# A minibinder for a cobalamin B12-binding domain protein

This site on a cobalamin B12-binding domain protein posed a problem of mixed chemistry. Its loops and helices presented aliphatic and aromatic side chains among amides and charges, so a binder had to cover greasy surface without stranding polar groups. All structures and binding outcomes here were computed, not measured.

Target: MEKKIKVIMVKLGLDIHWRGALVVSKMLRDRGMEVVYLGNLFPEQIVQAAVQEGADVVGLSTLGGNHLTLGPKVVELLRAKGMEEVLVIMGGVIPEEDVPALKEAGIAEVFGPETPIDAIESFIRSRFPDRD

Starting binder: SNEAEEFIKQNIENLKSLKDPEDRKIAAEMIEQFIKEISKFKLDEKTREKFVKELKEIKEELKKLLEEEKKKKNQ

A model of the two together, with the target as the first chain:
């Protein structure tokens, strides 16, 4: 029996729109992933949590304008700790024009607010084919 | 609104636990906008004033810690 995919879900920085991240957390949990919702955290706190939890996935949720500053920093700090294999995804209201820069910085995928949970689940599972 | 109070309290706790100097700097820059955003929550005036005061104190503490970090780098 392979271990469940371990996800930490956070609101990036001081974003006030927390309900969507809670809903996605519950939906992924219902789909058999081990999901910990950690609230609003800054990049170093996010990376420390990823180390402590042994996270496979870091889900960054944002509806603010901080994604181009804070998102790439999460990826950079993970790489600095030798955790390049952690999948970093981002969700929320993100301008389409910013998506290429986020992906160049190492955000594996960016999901809009209307993305069905099946698409998010399928993307995560495609990166962890040996997991339950 | 209990949910809104818990959200703000959790953010205050997390802000107090920041250690990384750059995260502290970014957080200090974001606190004034955060105060503006939480003013839209349905909170009684005394509760809002308490949170606003606490957030402003955290901003000043973050600035103080950043100045102490700069002094360490210059030694």
């Amino acid at each position: 029996m392979e271990k469940k995919i371990k996800v930490i879900m956070v609101k990036l920085g001081l974003d006030i729109h927390w309900r969507g991240a809670l809903v996605v957390s519950k939906m992924l949990r219902d789909r058999g992933m081990e999901v910990v919702y950690l609230g609003n955290l800054f990049p170093e706190q996010i990376v420390q949590a990823a180390v402590q939890e042994g996270a496979d996935v870091v889900g960054l949720s944002t509806l603010g304008g901080n994604h181009l500053t804070l998102g790439p920093k999460v990826v950079e700090l993970l790489r600095a700790k030798g955790m390049e294999e952690v999948l970093v995804i981002m969700g929320g209201v993100i301008p389409e024009e910013d998506v290429p820069a986020l992906k160049e910085a190492g955000i594996a995928e960016v999901f809009g607010p209307e993305t069905p949970i099946d698409a998010i689940e399928s993307f995560i599972r495609s990166r962890f084919p040996d997991r339950d | 609104s209990n949910e809104a109070e818990e959200f703000i309290k959790q953010n205050i706790e997390n802000l107090k636990s920041l250690k990384d100097p750059e995260d502290r700097k970014i957080a200090a820059e974001m606190i004034e906008q955060f105060i503006k955003e939480i003013s839209k929550f349905k909170l009684d005036e005394k509760t809002r004033e308490k949170f606003v005061k606490e957030l402003k104190e955290i901003k000043e503490e973050l600035k103080k810690l950043l100045e102490e970090e700069k002094k360490k780098k210059n030694q």

Each trial changed the parent, the best binder up to that point.

## Trial 1: F7T, N11L, N14I

On the binder's first helix, F7 lay against target I16, W18 and N40, N11 touched target L14 and N40, and N14 hydrogen-bonded to the target's N40 backbone. Replacing all three sharply reduced predicted binding. The variant could not be placed reliably, leaving lost ring packing and lost hydrogen bonding both plausible causes.

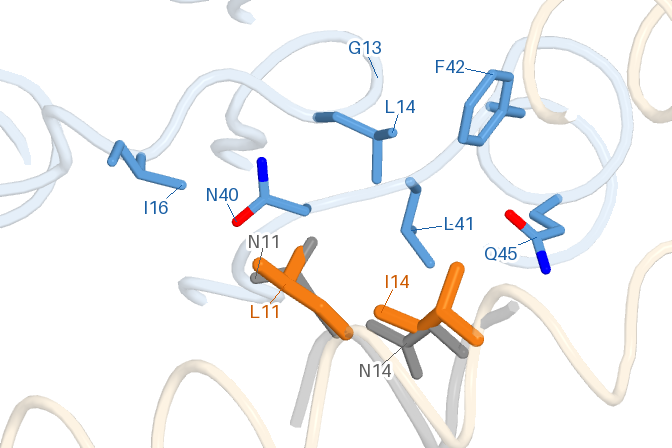
N14I and N11L are shown near target L14, N40 and Q45, with old side chains gray, new ones orange and target residues blue. Here and below, any dashes link polar atoms that lie close in one sampled model; the text counts only contacts that most of the models share.

## Trial 2: E3P, A27L, I31T

Binder E3 hydrogen-bonded to target W18, A27 rested on target F42, and I31 grazed target L14. This variant badly underperformed in silico. Its position was uncertain, so crowding of F42 by the larger leucine remained only one possibility.

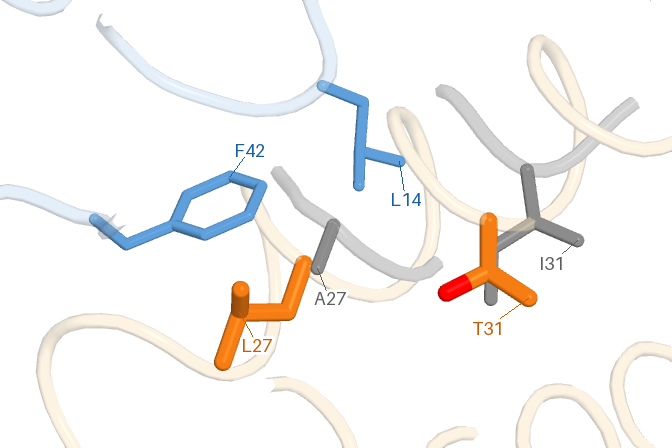
A27L and I31T are overlaid on the parent's pose beside target L14 and F42.

## Trial 3: F7T, M30I

The binder's F7 ring, beside target W18, was replaced along with M30, which reached target L14, F42 and N66. Computed binding fell steeply, and no dependable pose emerged. Both replacements were beta-branched, which may have cost helix stability as well as reach.

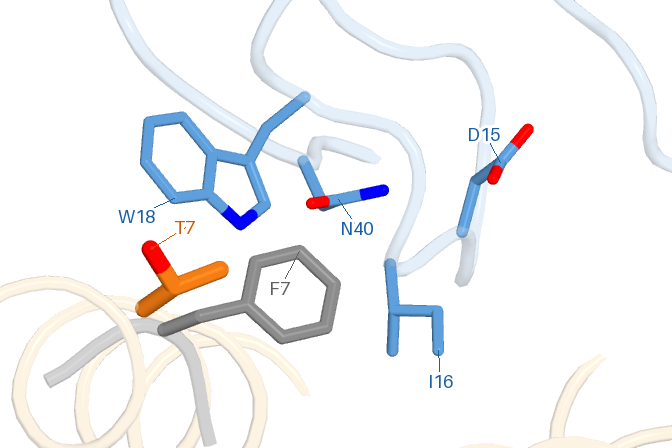
F7T is shown with target D15, I16, W18 and N40.

## Trial 4: F7T, N14I

Binder F7 and N14, which both met target N40, were changed with N11 left intact. Predicted binding was greatly reduced, again without a trustworthy pose. N11L was therefore unnecessary for such a loss, though the other two changes remained entangled.

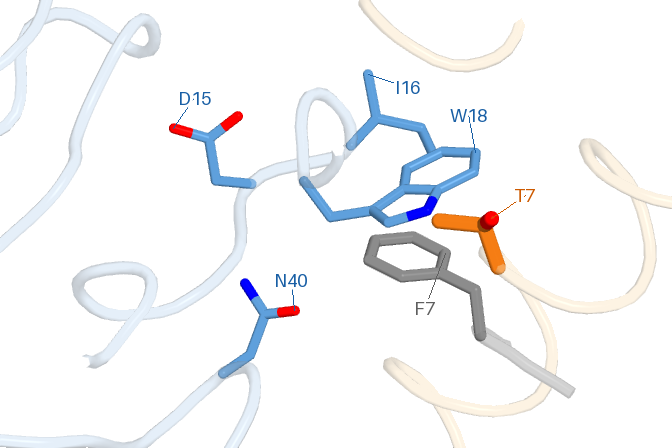
F7T appears among target I16, W18 and N40.

## Trial 5: N11A, I26V, F41L

Three binder side chains shrank: N11 against target L14 and N40, I26 against target F42 and L70, and F41 against target I16 and W18. The combination far outperformed the parent in silico, and all three changes were carried forward.

V26 kept its partners, whereas A11 only brushed its own and L41 only brushed I16. Binder F7 gained contact with target D15. Less bulk may have let the helices settle better, but no single change could be credited.

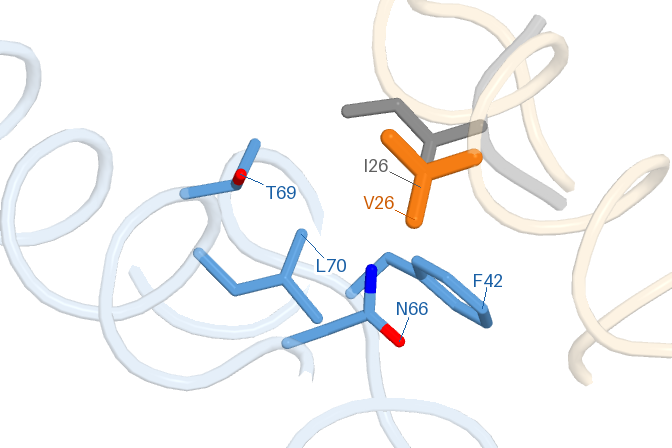
I26V is shown beside target F42 and L70.

## Trial 6: L15M, S17K, D23T

Binder L15 touched target L14, and S17 hydrogen-bonded to target Q45. Binder D23 met target F42, the E44 backbone and K73. The changes were predicted to be severely damaging.

M15 additionally reached F42, but K17 lost the hydrogen bond, and T23 lost both the backbone bond and the K73 salt bridge. Those polar losses probably outweighed the added packing.

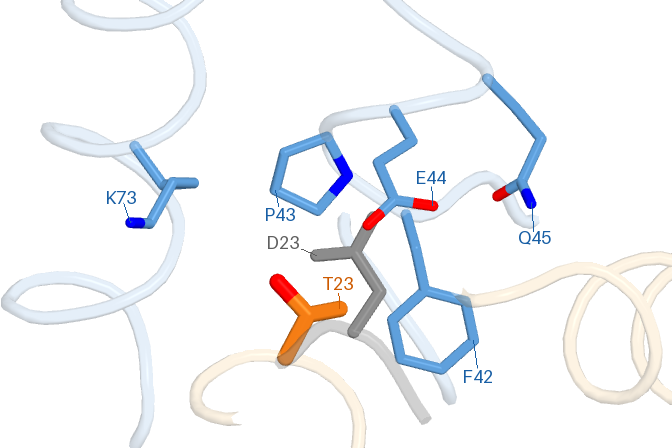
D23T is shown with target F42, E44 and K73.

## Trial 7: A4V, F34R

Binder A4 sat against target W18, while F34 covered target L14 and I16. Computed binding dropped far below the parent's. V4 still met W18, but R34 left I16, although it hydrogen-bonded to the L14 backbone. Putting a charge on this greasy patch seemed the likelier cause.

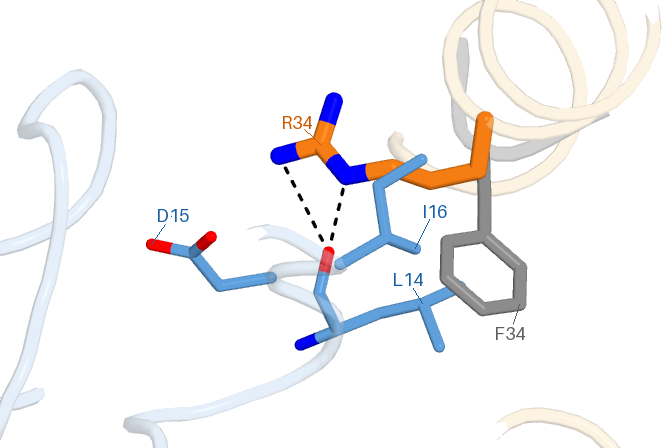
F34R appears beside target L14, D15 and I16.

## Trial 8: A4D, K40E

Acids replaced binder A4, against target W18, and K40, which had no lasting target contact. Predicted binding improved, and both changes entered the parent.

D4 hydrogen-bonded to W18 and formed a salt bridge with target R19, which binder E3 gave up. Binder I8 also gained contact with target I16. Since E40 found no steady partner, pairing aspartate with the indole and arginine was the likelier explanation, though it was not isolated.

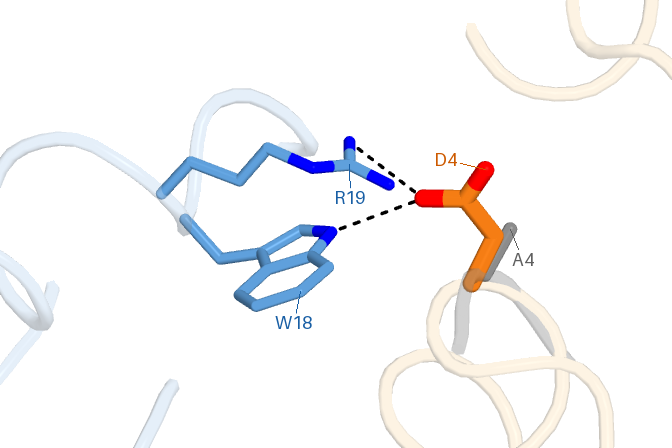
A4D is shown with target W18 and R19.

## Trial 9: E13K, L18I

Binder E13 had no persistent partner on the target, while L18 lay against target F42 and Q45. Predicted binding was essentially unchanged, and the parent stayed. K13 remained unengaged and I18 kept only F42, suggesting that leucine's contact with Q45 was dispensable.

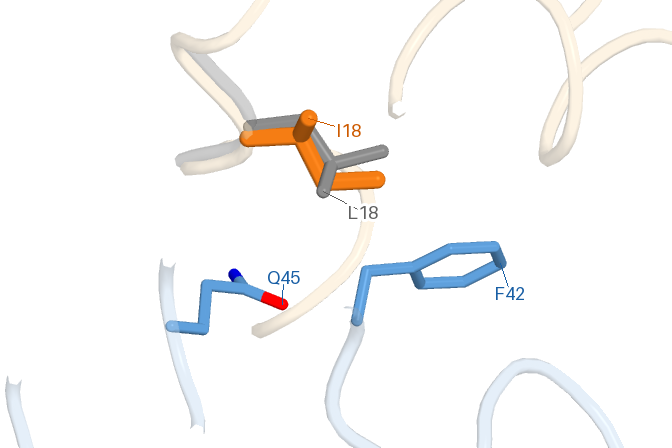
L18I appears next to target F42 and Q45.

## Trial 10: S17Q, E37D

Binder S17 hydrogen-bonded to target Q45. Binder E37 touched target I16 and bonded to its backbone, close to the like charge of target D15. The pair was predicted to be tolerated, without displacing the parent.

Both hydrogen bonds disappeared, although D37 still touched I16. Either they contributed little, or reduced repulsion from D15 offset their loss.

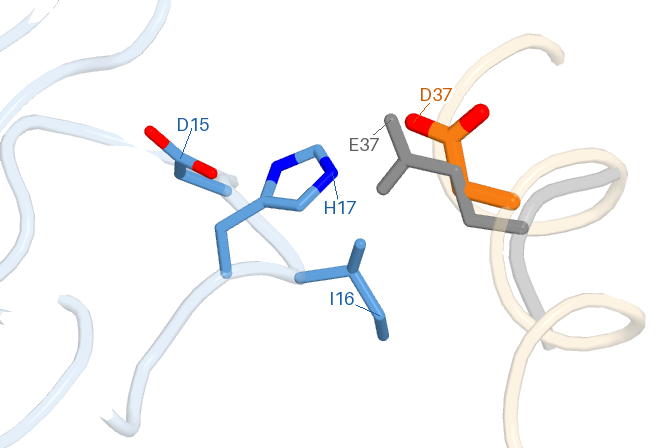
E37D is shown beside target D15, I16 and H17.

## Trial 11: S17Q, E37D, I38M

The same changes opposite target Q45 and I16 were joined by one at binder I38, which skimmed I16. Computed binding held about level, so the parent remained. M38 also only skimmed I16. Binder E40 gained contact with I16 and a hydrogen bond to target H17, without evident net benefit.

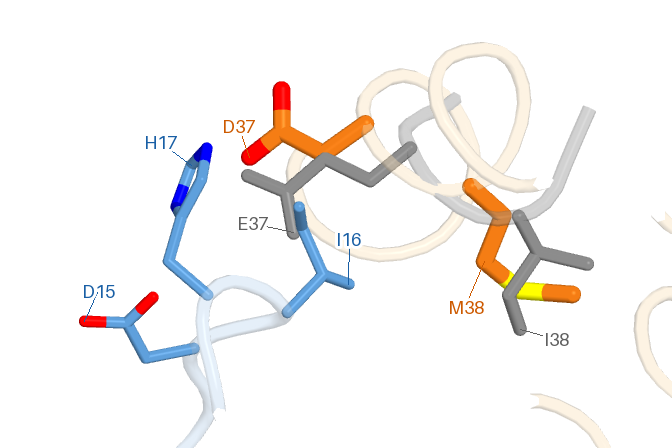
E37D and I38M are shown with target D15, I16 and H17.

## Trial 12: D20N, M30I

Binder D20 touched target E44 and paired with K73, while binder M30 spanned target L14, F42 and N66. The variant underperformed in silico. Both N20 and binder D23 lacked the K73 salt bridge, and I30 missed N66. Lost charge pairing, shorter reach or both could have explained the decline.

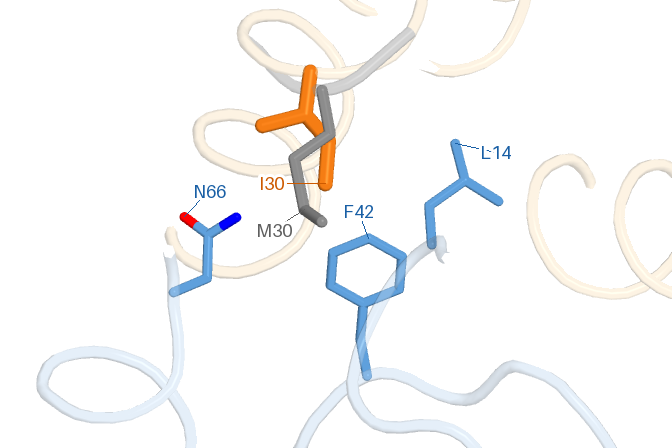
M30I appears among target L14, F42 and N66.

## Trial 13: L18I, E37D

Binder L18, against target F42 and Q45, was changed together with E37, at target I16. Predicted binding barely moved, and neither change was kept. I18 retained F42 and D37 retained I16, suggesting that the lost Q45 contact and backbone bond were not essential.

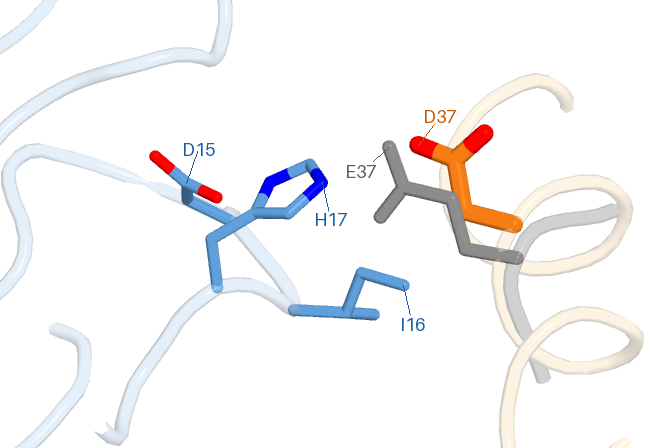
E37D is drawn with target D15, I16 and H17.

## Trial 14: F7T, S17K, E37Y

Binder F7 contacted target D15, I16, W18 and N40, while binder S17 and E37 hydrogen-bonded to target Q45 and I16, respectively. Computed binding went down sharply.

T7 only grazed target K11 and N40, K17 scarcely met Q45, and Y37 lay against target I16 and H17. Losing the F7 ring plausibly explained the large decline in every F7T variant, although that change was never tested alone.

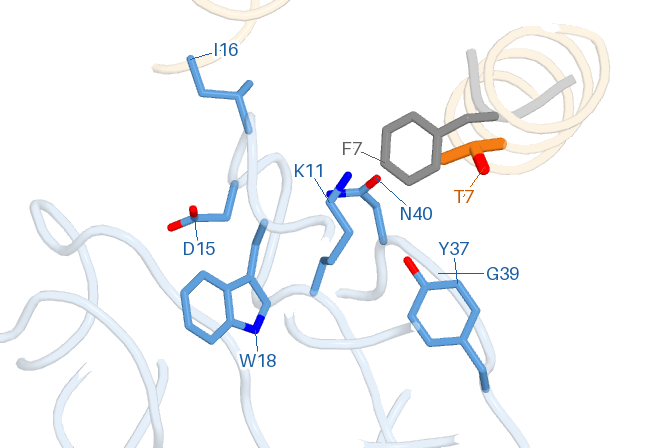
F7T is drawn near target K11, I16, W18 and N40.

## Trial 15: E37D, I58V

Binder E37, at target I16, was shortened alongside I58, a third-helix residue without steady target contact. The variant roughly matched the parent in silico and was not adopted. D37 kept I16, binder E40 bonded to target H17, and V58 stayed off the interface, where trimming apparently mattered little.

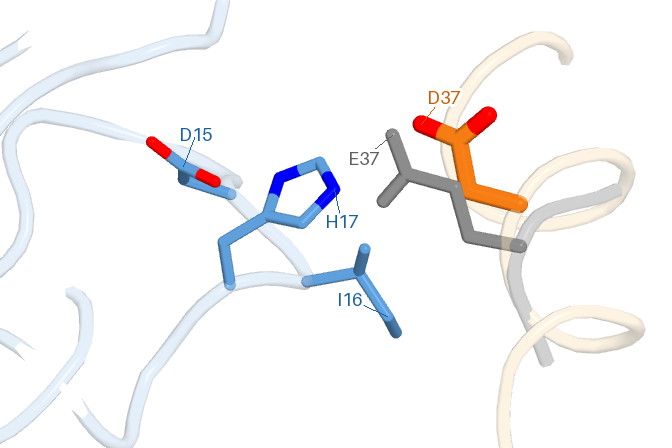
E37D appears alongside target D15, I16 and H17.

## Trial 16: E37D, S39P

The change opposite target I16 was paired with proline at binder S39, which lacked a regular target partner. Predicted binding stayed about the same, as did the choice of parent. D37 still touched I16, and P39 remained unengaged. Proline usually disrupts helices, but its position near this helix's end may have limited the cost.

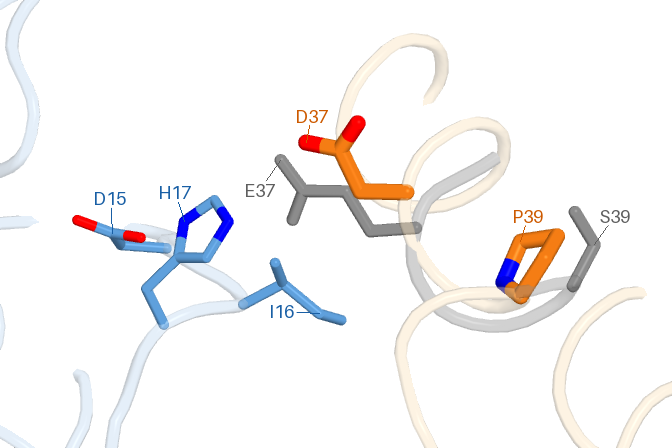
E37D and S39P are shown with target D15, I16 and H17.

## Trial 17: A11I, F34L

Binder A11 lightly touched target L14 and N40, and F34 covered target L14, D15 and I16. Together, the changes were predicted to be highly damaging.

I11 pressed against N40, L34 lost D15, and binder D4 lost its hydrogen bond to target W18. Added bulk may have displaced the first helix, or leucine may have replaced the ring's broad surface poorly.

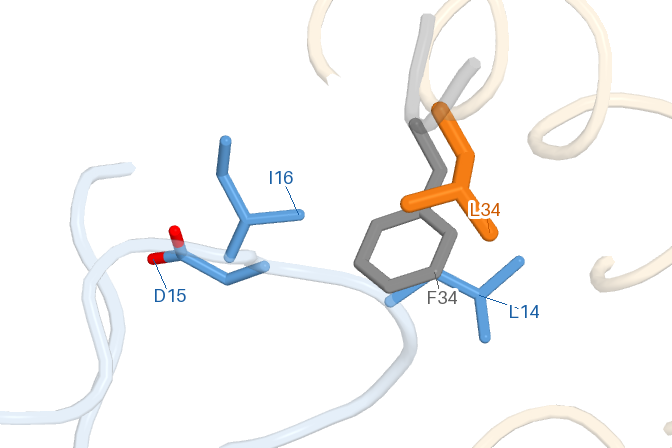
F34L is shown beside target L14, D15 and I16.

## The design with A4D, N11A, I26V, K40E and F41L

The best design came from trial 8 and included the changes from trial 5. It far outperformed the starting binder in silico, with a confidently predicted interface.

Final binder: SNEDEEFIKQAIENLKSLKDPEDRKVAAEMIEQFIKEISELKLDEKTREKFVKELKEIKEELKKLLEEEKKKKNQ

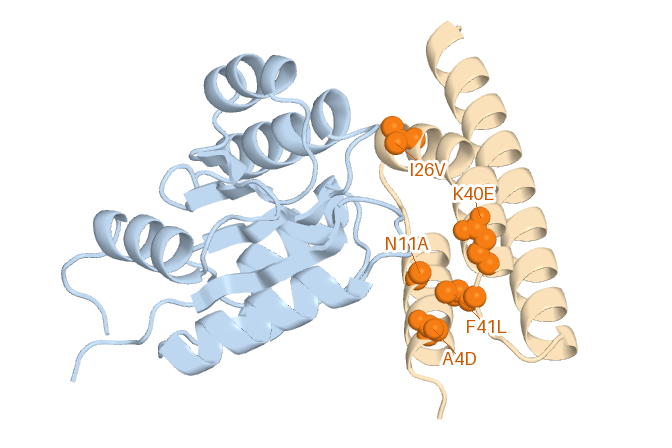
The whole complex shows the target in pale blue, the binder in pale orange and the changed side chains as orange spheres.

## What this target wanted

The predictions favored aromatic residues at binder positions 7 and 34, together covering target L14, I16 and W18. Around target F42, they favored nonpolar packing from binder V26, A27 and M30. Acids flanked this surface, with binder D4 at target W18 and R19, and binder D20, E22 and D23 at target K73. Binder N14 supplied a hydrogen bond to the target's N40 backbone. Smaller side chains at positions 11, 26 and 41 were favored as a group.

Conservative changes at binder positions 18, 37 and 38 were predicted to be tolerated. The predictions disfavored combinations that removed the ring at 7 or 34, neutralized the acids at 20 or 23, put lysine at 17, or placed bulky aliphatic residues at 11, 14 or 27. Because every trial combined changes, each preference for an individual position remained an inference.